The target is the small ribosomal subunit protein uS15c from Zygnematales: MIQYCLLAKHSLFFEKQGSIEAQIASLTHRVIKLSLHLKNQKKDYASQRGLRKILGKRKRLLIYLLNTNPIQYEYLIKQLGIRGPKIESV

The starting binder is a nanobody: QVQLQESGGGLVQAGGSLRLSCAVSGSSGILNNMDWYRQAPGKQRELVASLTRSGRAYYADSVKGRFTITRDNAKNTVYLQMNSLKPEDTAVYYCHALYQSPGNPDRLFRYWGQGTQVTVSS

Predicted complex (target, then binder):
Amino acid sequence: MIQYCLLAKHSLFFEKQGSIEAQIASLTHRVIKLSLHLKNQKKDYASQRGLRKILGKRKRLLIYLLNTNPIQYEYLIKQLGIRGPKIESV
Amino acid sequence: QVQLQESGGGLVQAGGSLRLSCAVSGSSGILNNMDWYRQAPGKQRELVASLTRSGRAYYADSVKGRFTITRDNAKNTVYLQMNSLKPEDTAVYYCHALYQSPGNPDRLFRYWGQGTQVTVSS
Repeated sequence: MIQYCLLAKHSLFFEKQGSIEAQIASLTHRVIKLSLHLKNQKKDYASQRGLRKILGKRKRLLIYLLNTNPIQYEYLIKQLGIRGPKIESV
Repeated sequence: QVQLQESGGGLVQAGGSLRLSCAVSGSSGILNNMDWYRQAPGKQRELVASLTRSGRAYYADSVKGRFTITRDNAKNTVYLQMNSLKPEDTAVYYCHALYQSPGNPDRLFRYWGQGTQVTVSS
């Protein structure tokens, strides 16, 4: 609940509907909601597929933000309390 | 086989300037962002400056207006010009690059240089 309120606040702070930051925040909220649902409903395979799709979409938006505005990317992942996409060390 | 090699670190008085260089060996056509990070003793590594593939530069608030990141494509080298240096800028500075696989855009790779020490005396 506290994280949900913080996510909503950060979405409004960016002041753009449909901005990449707002979309990532919205998808993060949906990830949290679905993850809590699935904690008690492990056999809800439709919601499991939905969660996988949302995670994929958020990952692609995070990669786009990282490539186009890396400072804002770092700020956003800290504010949302999420890890960015896996980056392999070579 | 991208490799990154930093140079230009050293000891400098507060208020002074240094220019760090990061020589890139391998294909520069596979790199997305070129960045500088720094790590002070006992602290986490932090992003200082980033230069995107399109040529836009971004800076941490702590260095904005004092540091400038640039690229010389002919020399395949990225620079960090550091002006008005403060003791709190003392750290190991690392060159960093991101590569996004063209065949799988969901796979990211990173490359780090070995680091170069910058020490700012008061």

Residues are numbered sequentially along each chain, without an antibody numbering scheme. The site has two parts: a mostly helical stretch of the target from Lys59 to Ile71, and a loop running through Ile87 to Val90. The binder's CDR1, CDR2 and framework meet the first, while CDR3 reaches both. All structures and outcomes here are computed, and none has been tested by experiment.

Each trial mutates the binder and is compared with the baseline, the best design so far.

## Trial 1

What happens with arginine in place of both Asn33 and Tyr59, and aspartate in place of Leu108? In CDR1, Asn33 hydrogen-bonds to the target's Leu66 backbone, while Tyr59 in CDR2 grazes Ile71. In CDR3, Leu108 lies against Ile63 and Ile87 and pairs backbones with Glu88.

Result: Predicted affinity falls sharply, and no reliable pose emerges. A charge between two isoleucines may be costly, but either arginine could also be responsible.

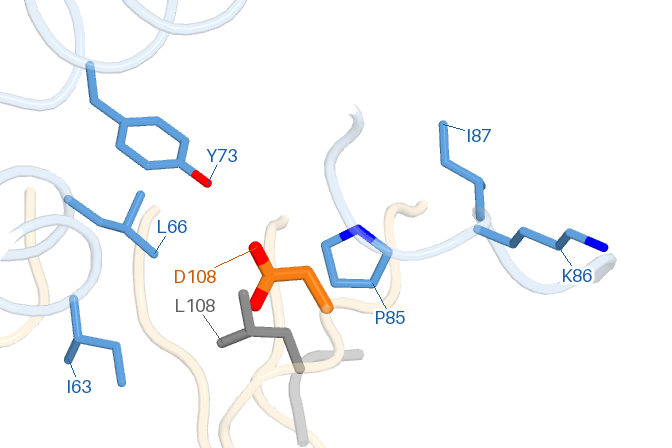
Aspartate in place of Leu108 near the target's Ile63, Leu66 and Ile87, with the old side chain gray, the new one orange and target residues blue. These views use one predicted model apiece and draw its polar contacts as dashes; some don't hold up in repeat predictions, and the text doesn't count them.

## Trial 2

How does asparagine fare in place of Tyr58? This CDR2 tyrosine covers the target's Thr68 through Ile71 and hydrogen-bonds to the Thr68 backbone.

Result: Predicted affinity rises, and Asn58 joins the baseline. It touches only Asn69 and Ile71, and the binder's Thr52 leaves Pro70. Lost contacts do not explain a gain, though a smaller side chain may let the loop settle more comfortably.

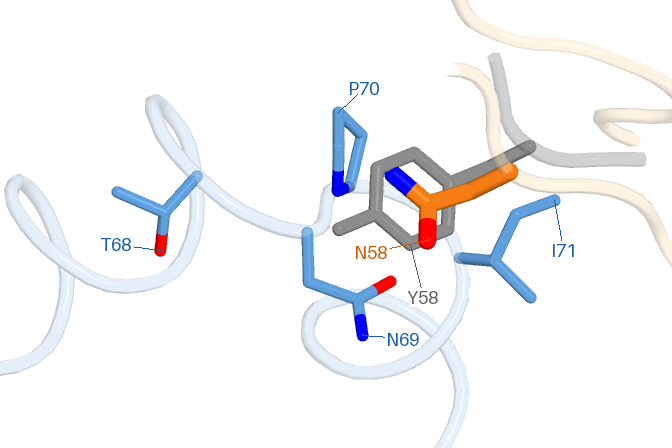
Asparagine in place of Tyr58, beside the target's Thr68 through Ile71.

## Trial 3

What if CDR3 takes isoleucine in place of Leu98, serine in place of Asp106 and glutamine in place of Arg107? Leu98 contacts the target's Leu66 and Ile87, Asp106 rests on Lys59, and Arg107 forms a salt bridge with Glu88.

Result: Predicted affinity falls. Ile98 reaches only Leu66, the other two merely brush the target, and the binder's Asn33 loses its hydrogen bond. The missing salt bridge is a plausible cause, though not an isolated one.

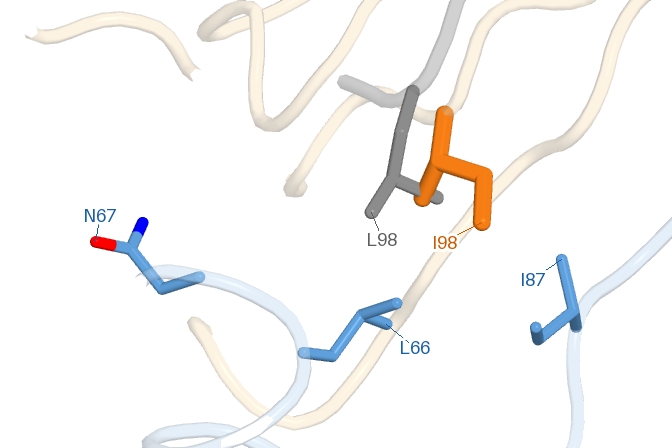
Isoleucine in place of Leu98, near the target's Leu66, Asn67 and Ile87.

## Trial 4

Does glutamine in place of Asn58, which touches the target's Asn69 and Ile71, make a difference?

Result: Predicted affinity holds about level, so Asn58 stays. The longer amide keeps both contacts and regains the hydrogen bond to the Thr68 backbone, which apparently adds little from this position.

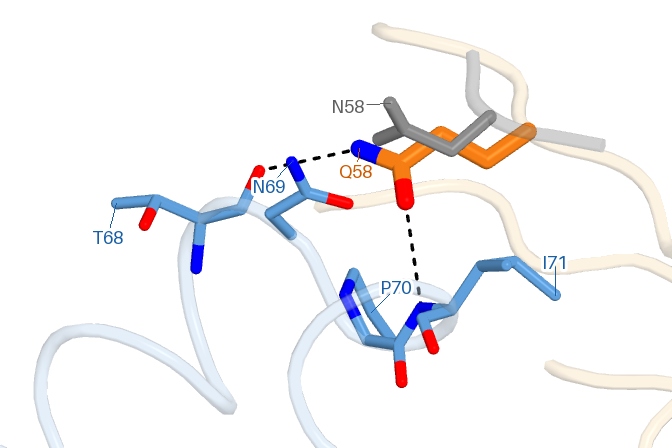
Glutamine in place of Asn58, beside the target's Thr68 through Ile71.

## Trial 5

What about methionine in place of Asn32, threonine in place of Asn33 and glutamine in place of Leu108? The CDR1 asparagines hydrogen-bond to the target's Asn67 and Leu66 backbone, respectively. Leu108 contacts Ile63, Ile87 and the Glu88 backbone.

Result: The baseline takes all three, as predicted affinity rises. Met32 lies against Asn67, and Thr33 against Asn67 and Pro70. Gln108 gives up Ile63 but keeps its other partners. Nonpolar contact may make up for the lost CDR1 hydrogen bonds, but no single mutation can be credited.

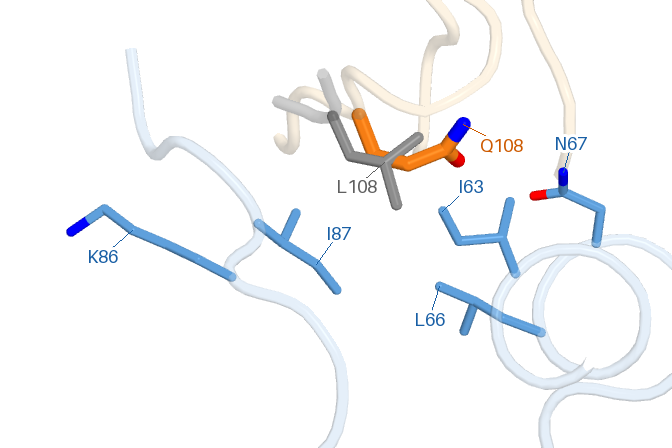
Glutamine in place of Leu108, near the target's Ile63, Asn67 and Ile87.

## Trial 6

How does CDR3 respond to arginine in place of Leu98, methionine in place of Phe109 and tyrosine in place of Arg110? Leu98 touches the target's Leu66, and Phe109 touches Glu88. Arg110 contacts Ile87 and Ser89 and pairs backbones with Glu88.

Result: Predicted affinity drops. Arg98 adds hydrogen bonds to Asn67 and the Leu66 backbone, but Met109 makes no lasting contact and Tyr110 keeps only Ile87. The binder's Thr33 and Gln108 also lose packing. A looser hold on the target's loop probably outweighs the new bonds.

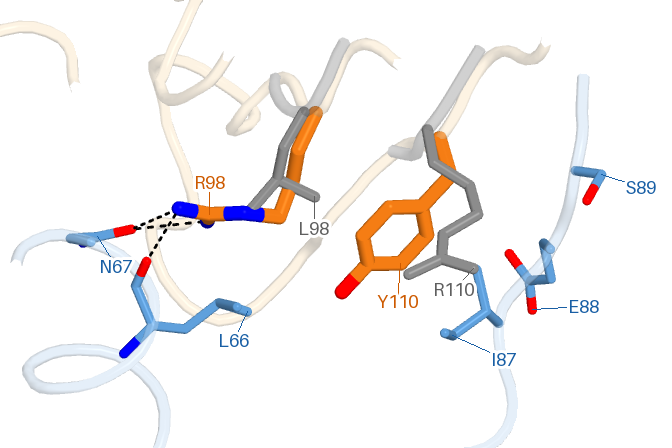
Tyrosine in place of Arg110 and arginine in place of Leu98, with the target's Leu66, Asn67 and Ile87 through Ser89.

## Trial 7

What follows from tyrosine in place of Ser50, a CDR2 residue sitting against the target's Pro70?

Result: Predicted affinity plunges, leaving no dependable pose. The serine probably occupies a space too tight for an aromatic ring.

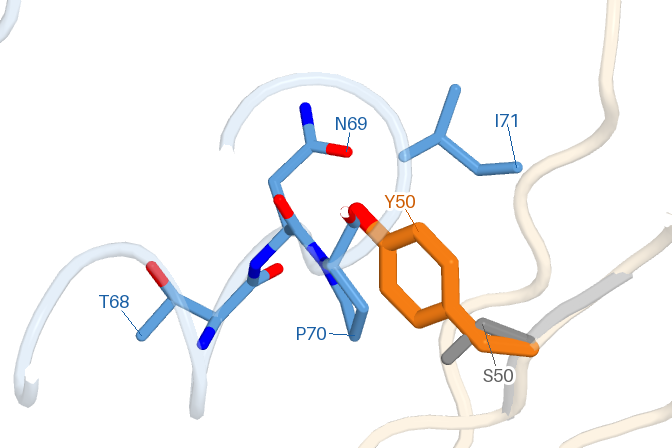
Tyrosine in place of Ser50, laid onto the earlier pose near the target's Pro70 and Ile71.

## Trial 8

Now consider arginine in place of Thr33, with aspartate in place of both Tyr59 and Pro105: what happens? Thr33 contacts the target's Asn67 and Pro70, while Tyr59 and Pro105 only skim Ile71 and Ile63, respectively.

Result: There is a steep fall in predicted affinity, and the pose is uncertain. Arg33 may be too bulky here, but both trials containing it also replace Tyr59, so the cause is unresolved.

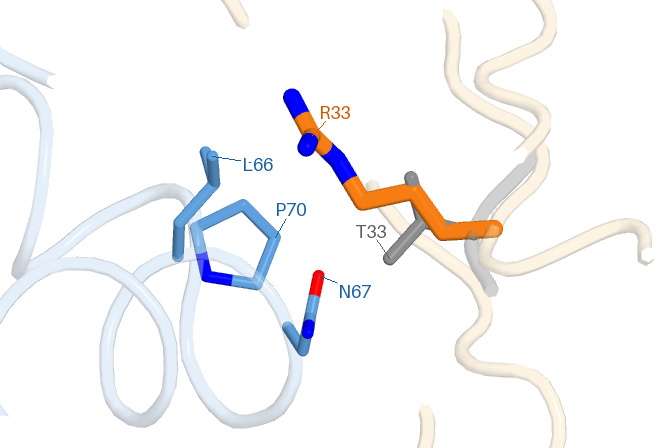
Arginine in place of Thr33, near the target's Leu66, Asn67 and Pro70.

## Trial 9

What comes of serine in place of Asn58, lysine in place of Arg107 and glutamate in place of Gln108? Asn58 touches the target's Asn69 and Ile71, Arg107 forms the Glu88 salt bridge, and Gln108 contacts Ile87 and the Glu88 backbone.

Result: No trustworthy pose appears, and predicted affinity falls far. As in trial 1, an acid at 108 would face hydrophobic residues near the negative Glu88, although the other mutations may contribute.

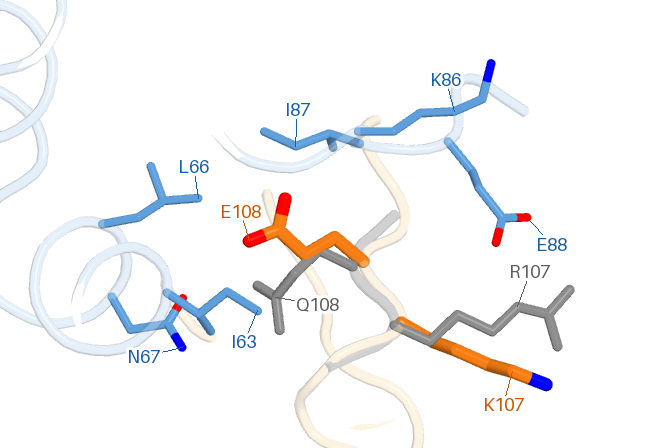
Glutamate in place of Gln108 and lysine in place of Arg107, laid onto the earlier pose near the target's Ile63, Ile87 and Glu88.

## Trial 10

What does asparagine do in place of Thr52, the CDR2 residue resting on the target's Thr68?

Result: Predicted affinity rises, and Asn52 is carried forward. It keeps the contact and adds a hydrogen bond to the Thr68 backbone. The amide's extra reach is the likely reason.

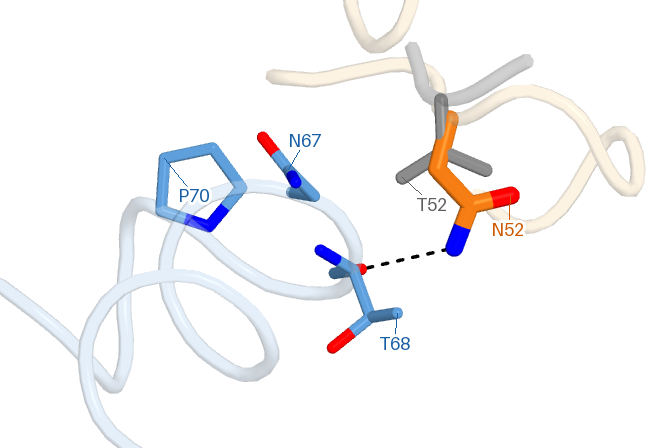
Asparagine in place of Thr52, beside the target's Asn67, Thr68 and Pro70.

## Trial 11

Where do asparagine in place of Thr33, threonine in place of Asp106 and lysine in place of Tyr111 lead? Thr33 touches the target's Asn67 and Pro70, Asp106 touches Lys59 and Ile63, and Tyr111 touches Val90.

Result: Predicted affinity barely moves, and the baseline stands. Asn33 hydrogen-bonds to Asn67 and the Leu66 backbone, Thr106 shifts to Arg60, and Lys111 bonds to the Val90 backbone. The binder's Gln108 and Arg110 gain hydrogen bonds too. Such bonds may only repay the cost of displacing water.

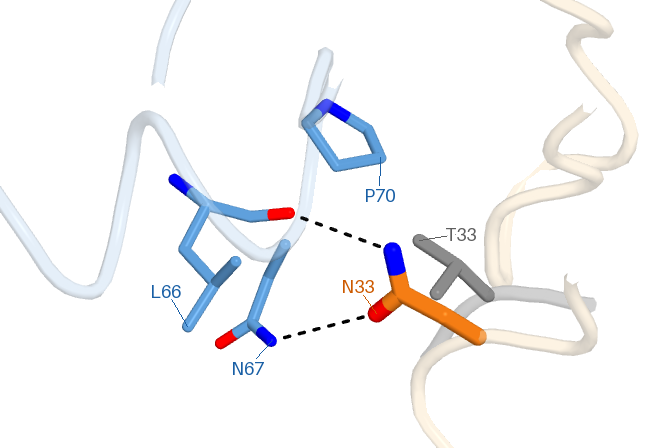
Asparagine in place of Thr33, near the target's Leu66, Asn67 and Pro70.

## Trial 12

And asparagine in place of Thr33 alone, where threonine meets the target's Asn67 and Pro70?

Result: Again predicted affinity is about unchanged, so Thr33 remains. Asn33 makes the same two hydrogen bonds but leaves Pro70, and the binder's Asn58 loses Ile71. Polar gains and packing losses seem to balance.

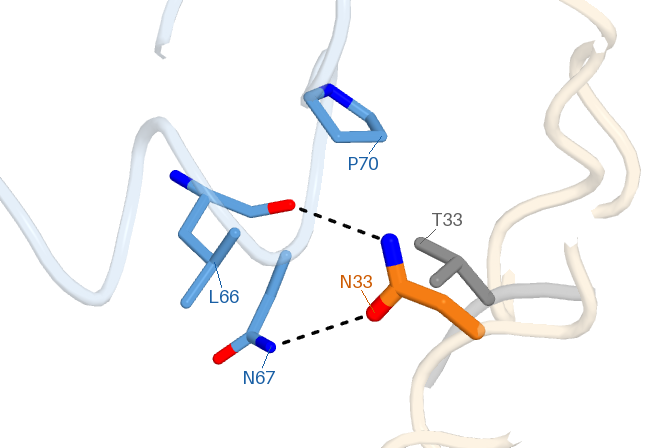
Asparagine in place of Thr33 as a single mutation, with the target's Leu66, Asn67 and Pro70.

## Trial 13

What is the effect of alanine in place of Tyr111, which lies against the target's Val90 at the end of CDR3?

Result: Predicted affinity stays much the same, and the tyrosine is kept. Ala111 hardly reaches Val90, but the binder's Arg110 pairs backbones with it and Leu98 regains Ile87. The ring appears dispensable, perhaps because neighbours compensate.

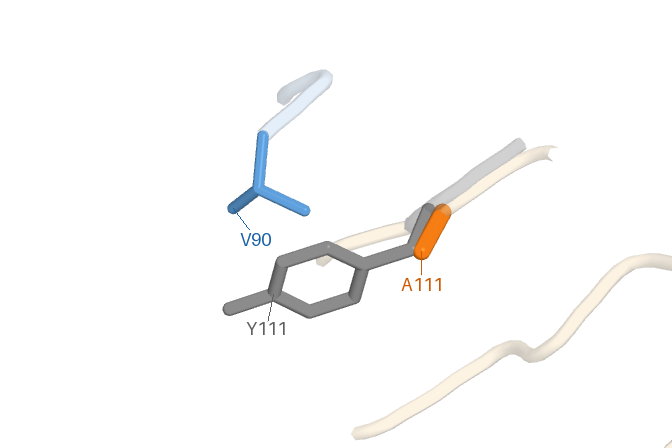
Alanine in place of Tyr111, beside the target's Val90.

## Trial 14

How about leucine in place of Arg110, which contacts the target's Ile87 and Ser89 and pairs backbones with Glu88?

Result: This one mutation brings a large fall in predicted affinity, with no credible pose. Leucine could form the same backbone bond, so arginine's length, or its charge near Glu88, probably matters. That also fits the weaker contacts of tyrosine in trial 6.

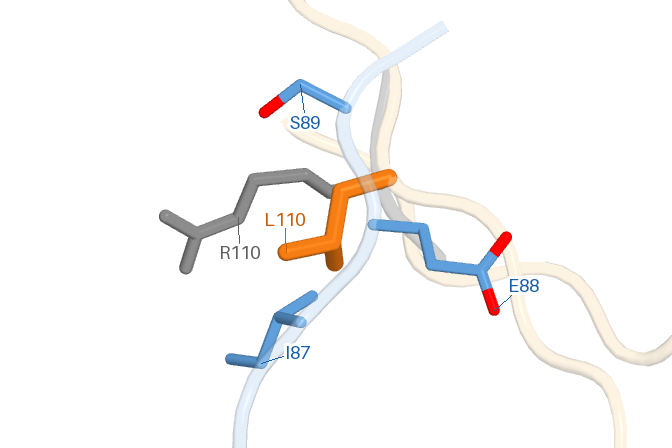
Leucine in place of Arg110, laid onto the earlier pose near the target's Ile87, Glu88 and Ser89.

## Trial 15

What changes with isoleucine in place of Thr33, next to the target's Asn67 and Pro70?

Result: Predicted affinity falls, although Ile33 keeps both partners. The contacts offer no explanation, but since threonine and asparagine perform alike, the position may prefer a small polar side chain.

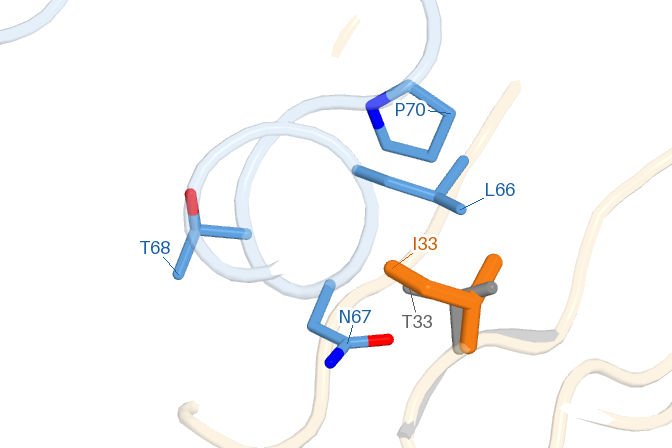
Isoleucine in place of Thr33, near the target's Leu66, Asn67 and Pro70.

## Trial 16

What results from asparagine in place of Asp106, which touches the target's Lys59 and Ile63?

Result: Little changes in predicted affinity, and Asp106 stays. Asn106 retains only Ile63, suggesting that a negative charge beside Lys59 contributes little.

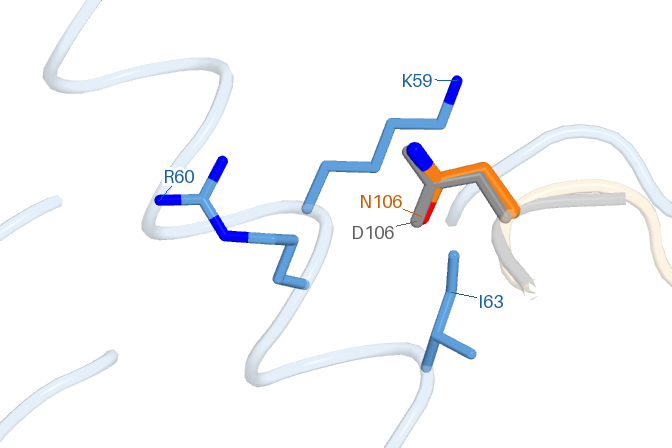
Asparagine in place of Asp106, near the target's Lys59, Arg60 and Ile63.

## Trial 17

What if tyrosine returns in place of Asn58 and leucine in place of Gln108, with threonine in place of Asp106? Asn58 touches the target's Asn69 and Ile71, Gln108 meets Ile87 and the Glu88 backbone, and Asp106 meets Lys59 and Ile63.

Result: Predicted affinity falls a long way. Tyr58 regains its Thr68 hydrogen bond, Leu108 regains Ile63 and Thr106 keeps the aspartate's partners, but the binder's Asn52 loses its packing against Thr68. Tyrosine may crowd it out, consistent with trial 2, though the other mutations could share the blame.

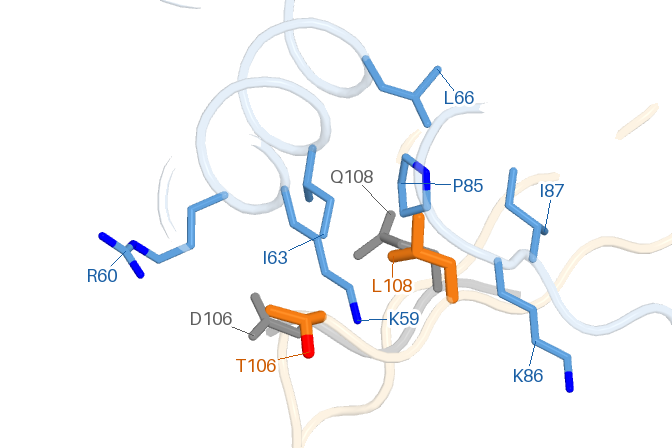
Leucine in place of Gln108 and threonine in place of Asp106, near the target's Lys59, Ile63 and Ile87.

## Trial 18

How does the design fare with leucine in place of Met32, asparagine in place of Thr33 and aspartate in place of Asn104? Met32 touches the target's Asn67, Thr33 touches Asn67 and Pro70, and Asn104 in CDR3 has no steady partner.

Result: Predicted affinity drops steeply. Leu32 stays on Asn67, Asn33 bonds to the Leu66 backbone, and Asp104 remains unengaged. The binder's Asp106 gains a salt bridge with Arg60, but Asn52 loses Thr68 entirely and Asn58 loses Ile71. Since Asn33 alone is neutral, Leu32, Asp104 or the combination probably unseats CDR2.

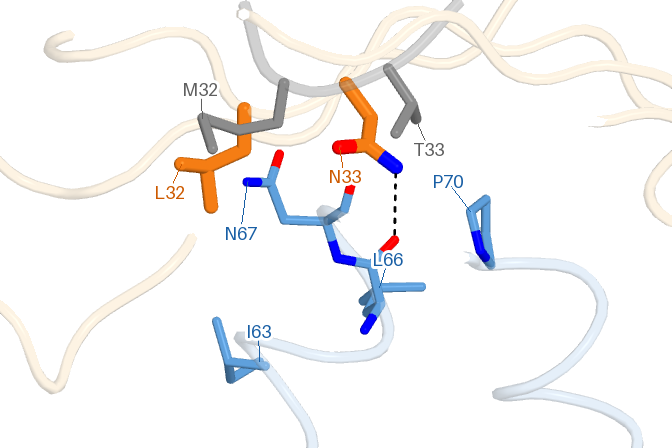
Asparagine in place of Thr33 and leucine in place of Met32, near the target's Leu66, Asn67 and Pro70.

## What the target wants

The best design comes from trial 10 and carries Met32, Thr33, Asn52, Asn58 and Gln108: QVQLQESGGGLVQAGGSLRLSCAVSGSSGILMTMDWYRQAPGKQRELVASLNRSGRANYADSVKGRFTITRDNAKNTVYLQMNSLKPEDTAVYYCHALYQSPGNPDRQFRYWGQGTQVTVSS

Its predicted affinity is far above that of the start, with moderate confidence in the modelled interface.

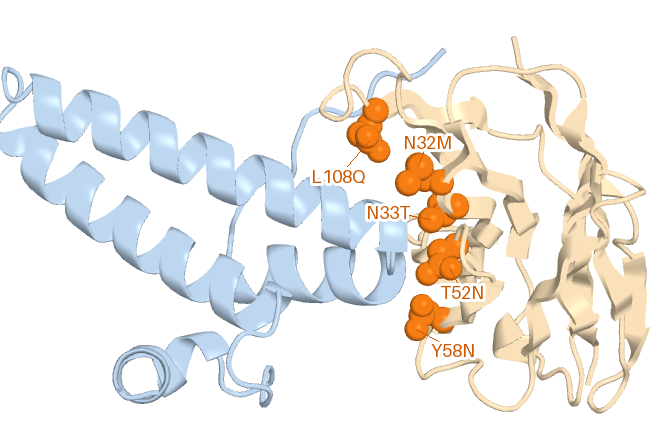
The final complex, with the target pale blue, the binder pale orange and side chains that differ from the start as orange spheres.

Around the target's Asn67 to Ile71, the predictions favor compact, polar binder residues: serine at 50 against Pro70, asparagine at 52 bonding to the Thr68 backbone, asparagine or glutamine at 58, and threonine or asparagine at 33. Alongside them, the binder's Met32 covers Asn67 and Leu98 covers Leu66. From the framework, Leu47 contacts Pro70 and Ile71, and Tyr37 hydrogen-bonds to Glu74.

Along the target's loop, the predictions favor backbone pairing with Glu88 from binder positions 108 and 110, with arginine at 110. Neutral Gln108 and the Arg107 salt bridge also belong to the best design, though neither is tested alone. Positions 106 and 111 appear tolerant.

The predictions argue against tyrosine at 50 or 58, isoleucine at 33 and leucine at 110. Less certainly, they disfavor arginine at 33 and acids at 108. Added contacts do not reliably raise predicted affinity, especially when CDR2 or CDR3 loses its hold elsewhere.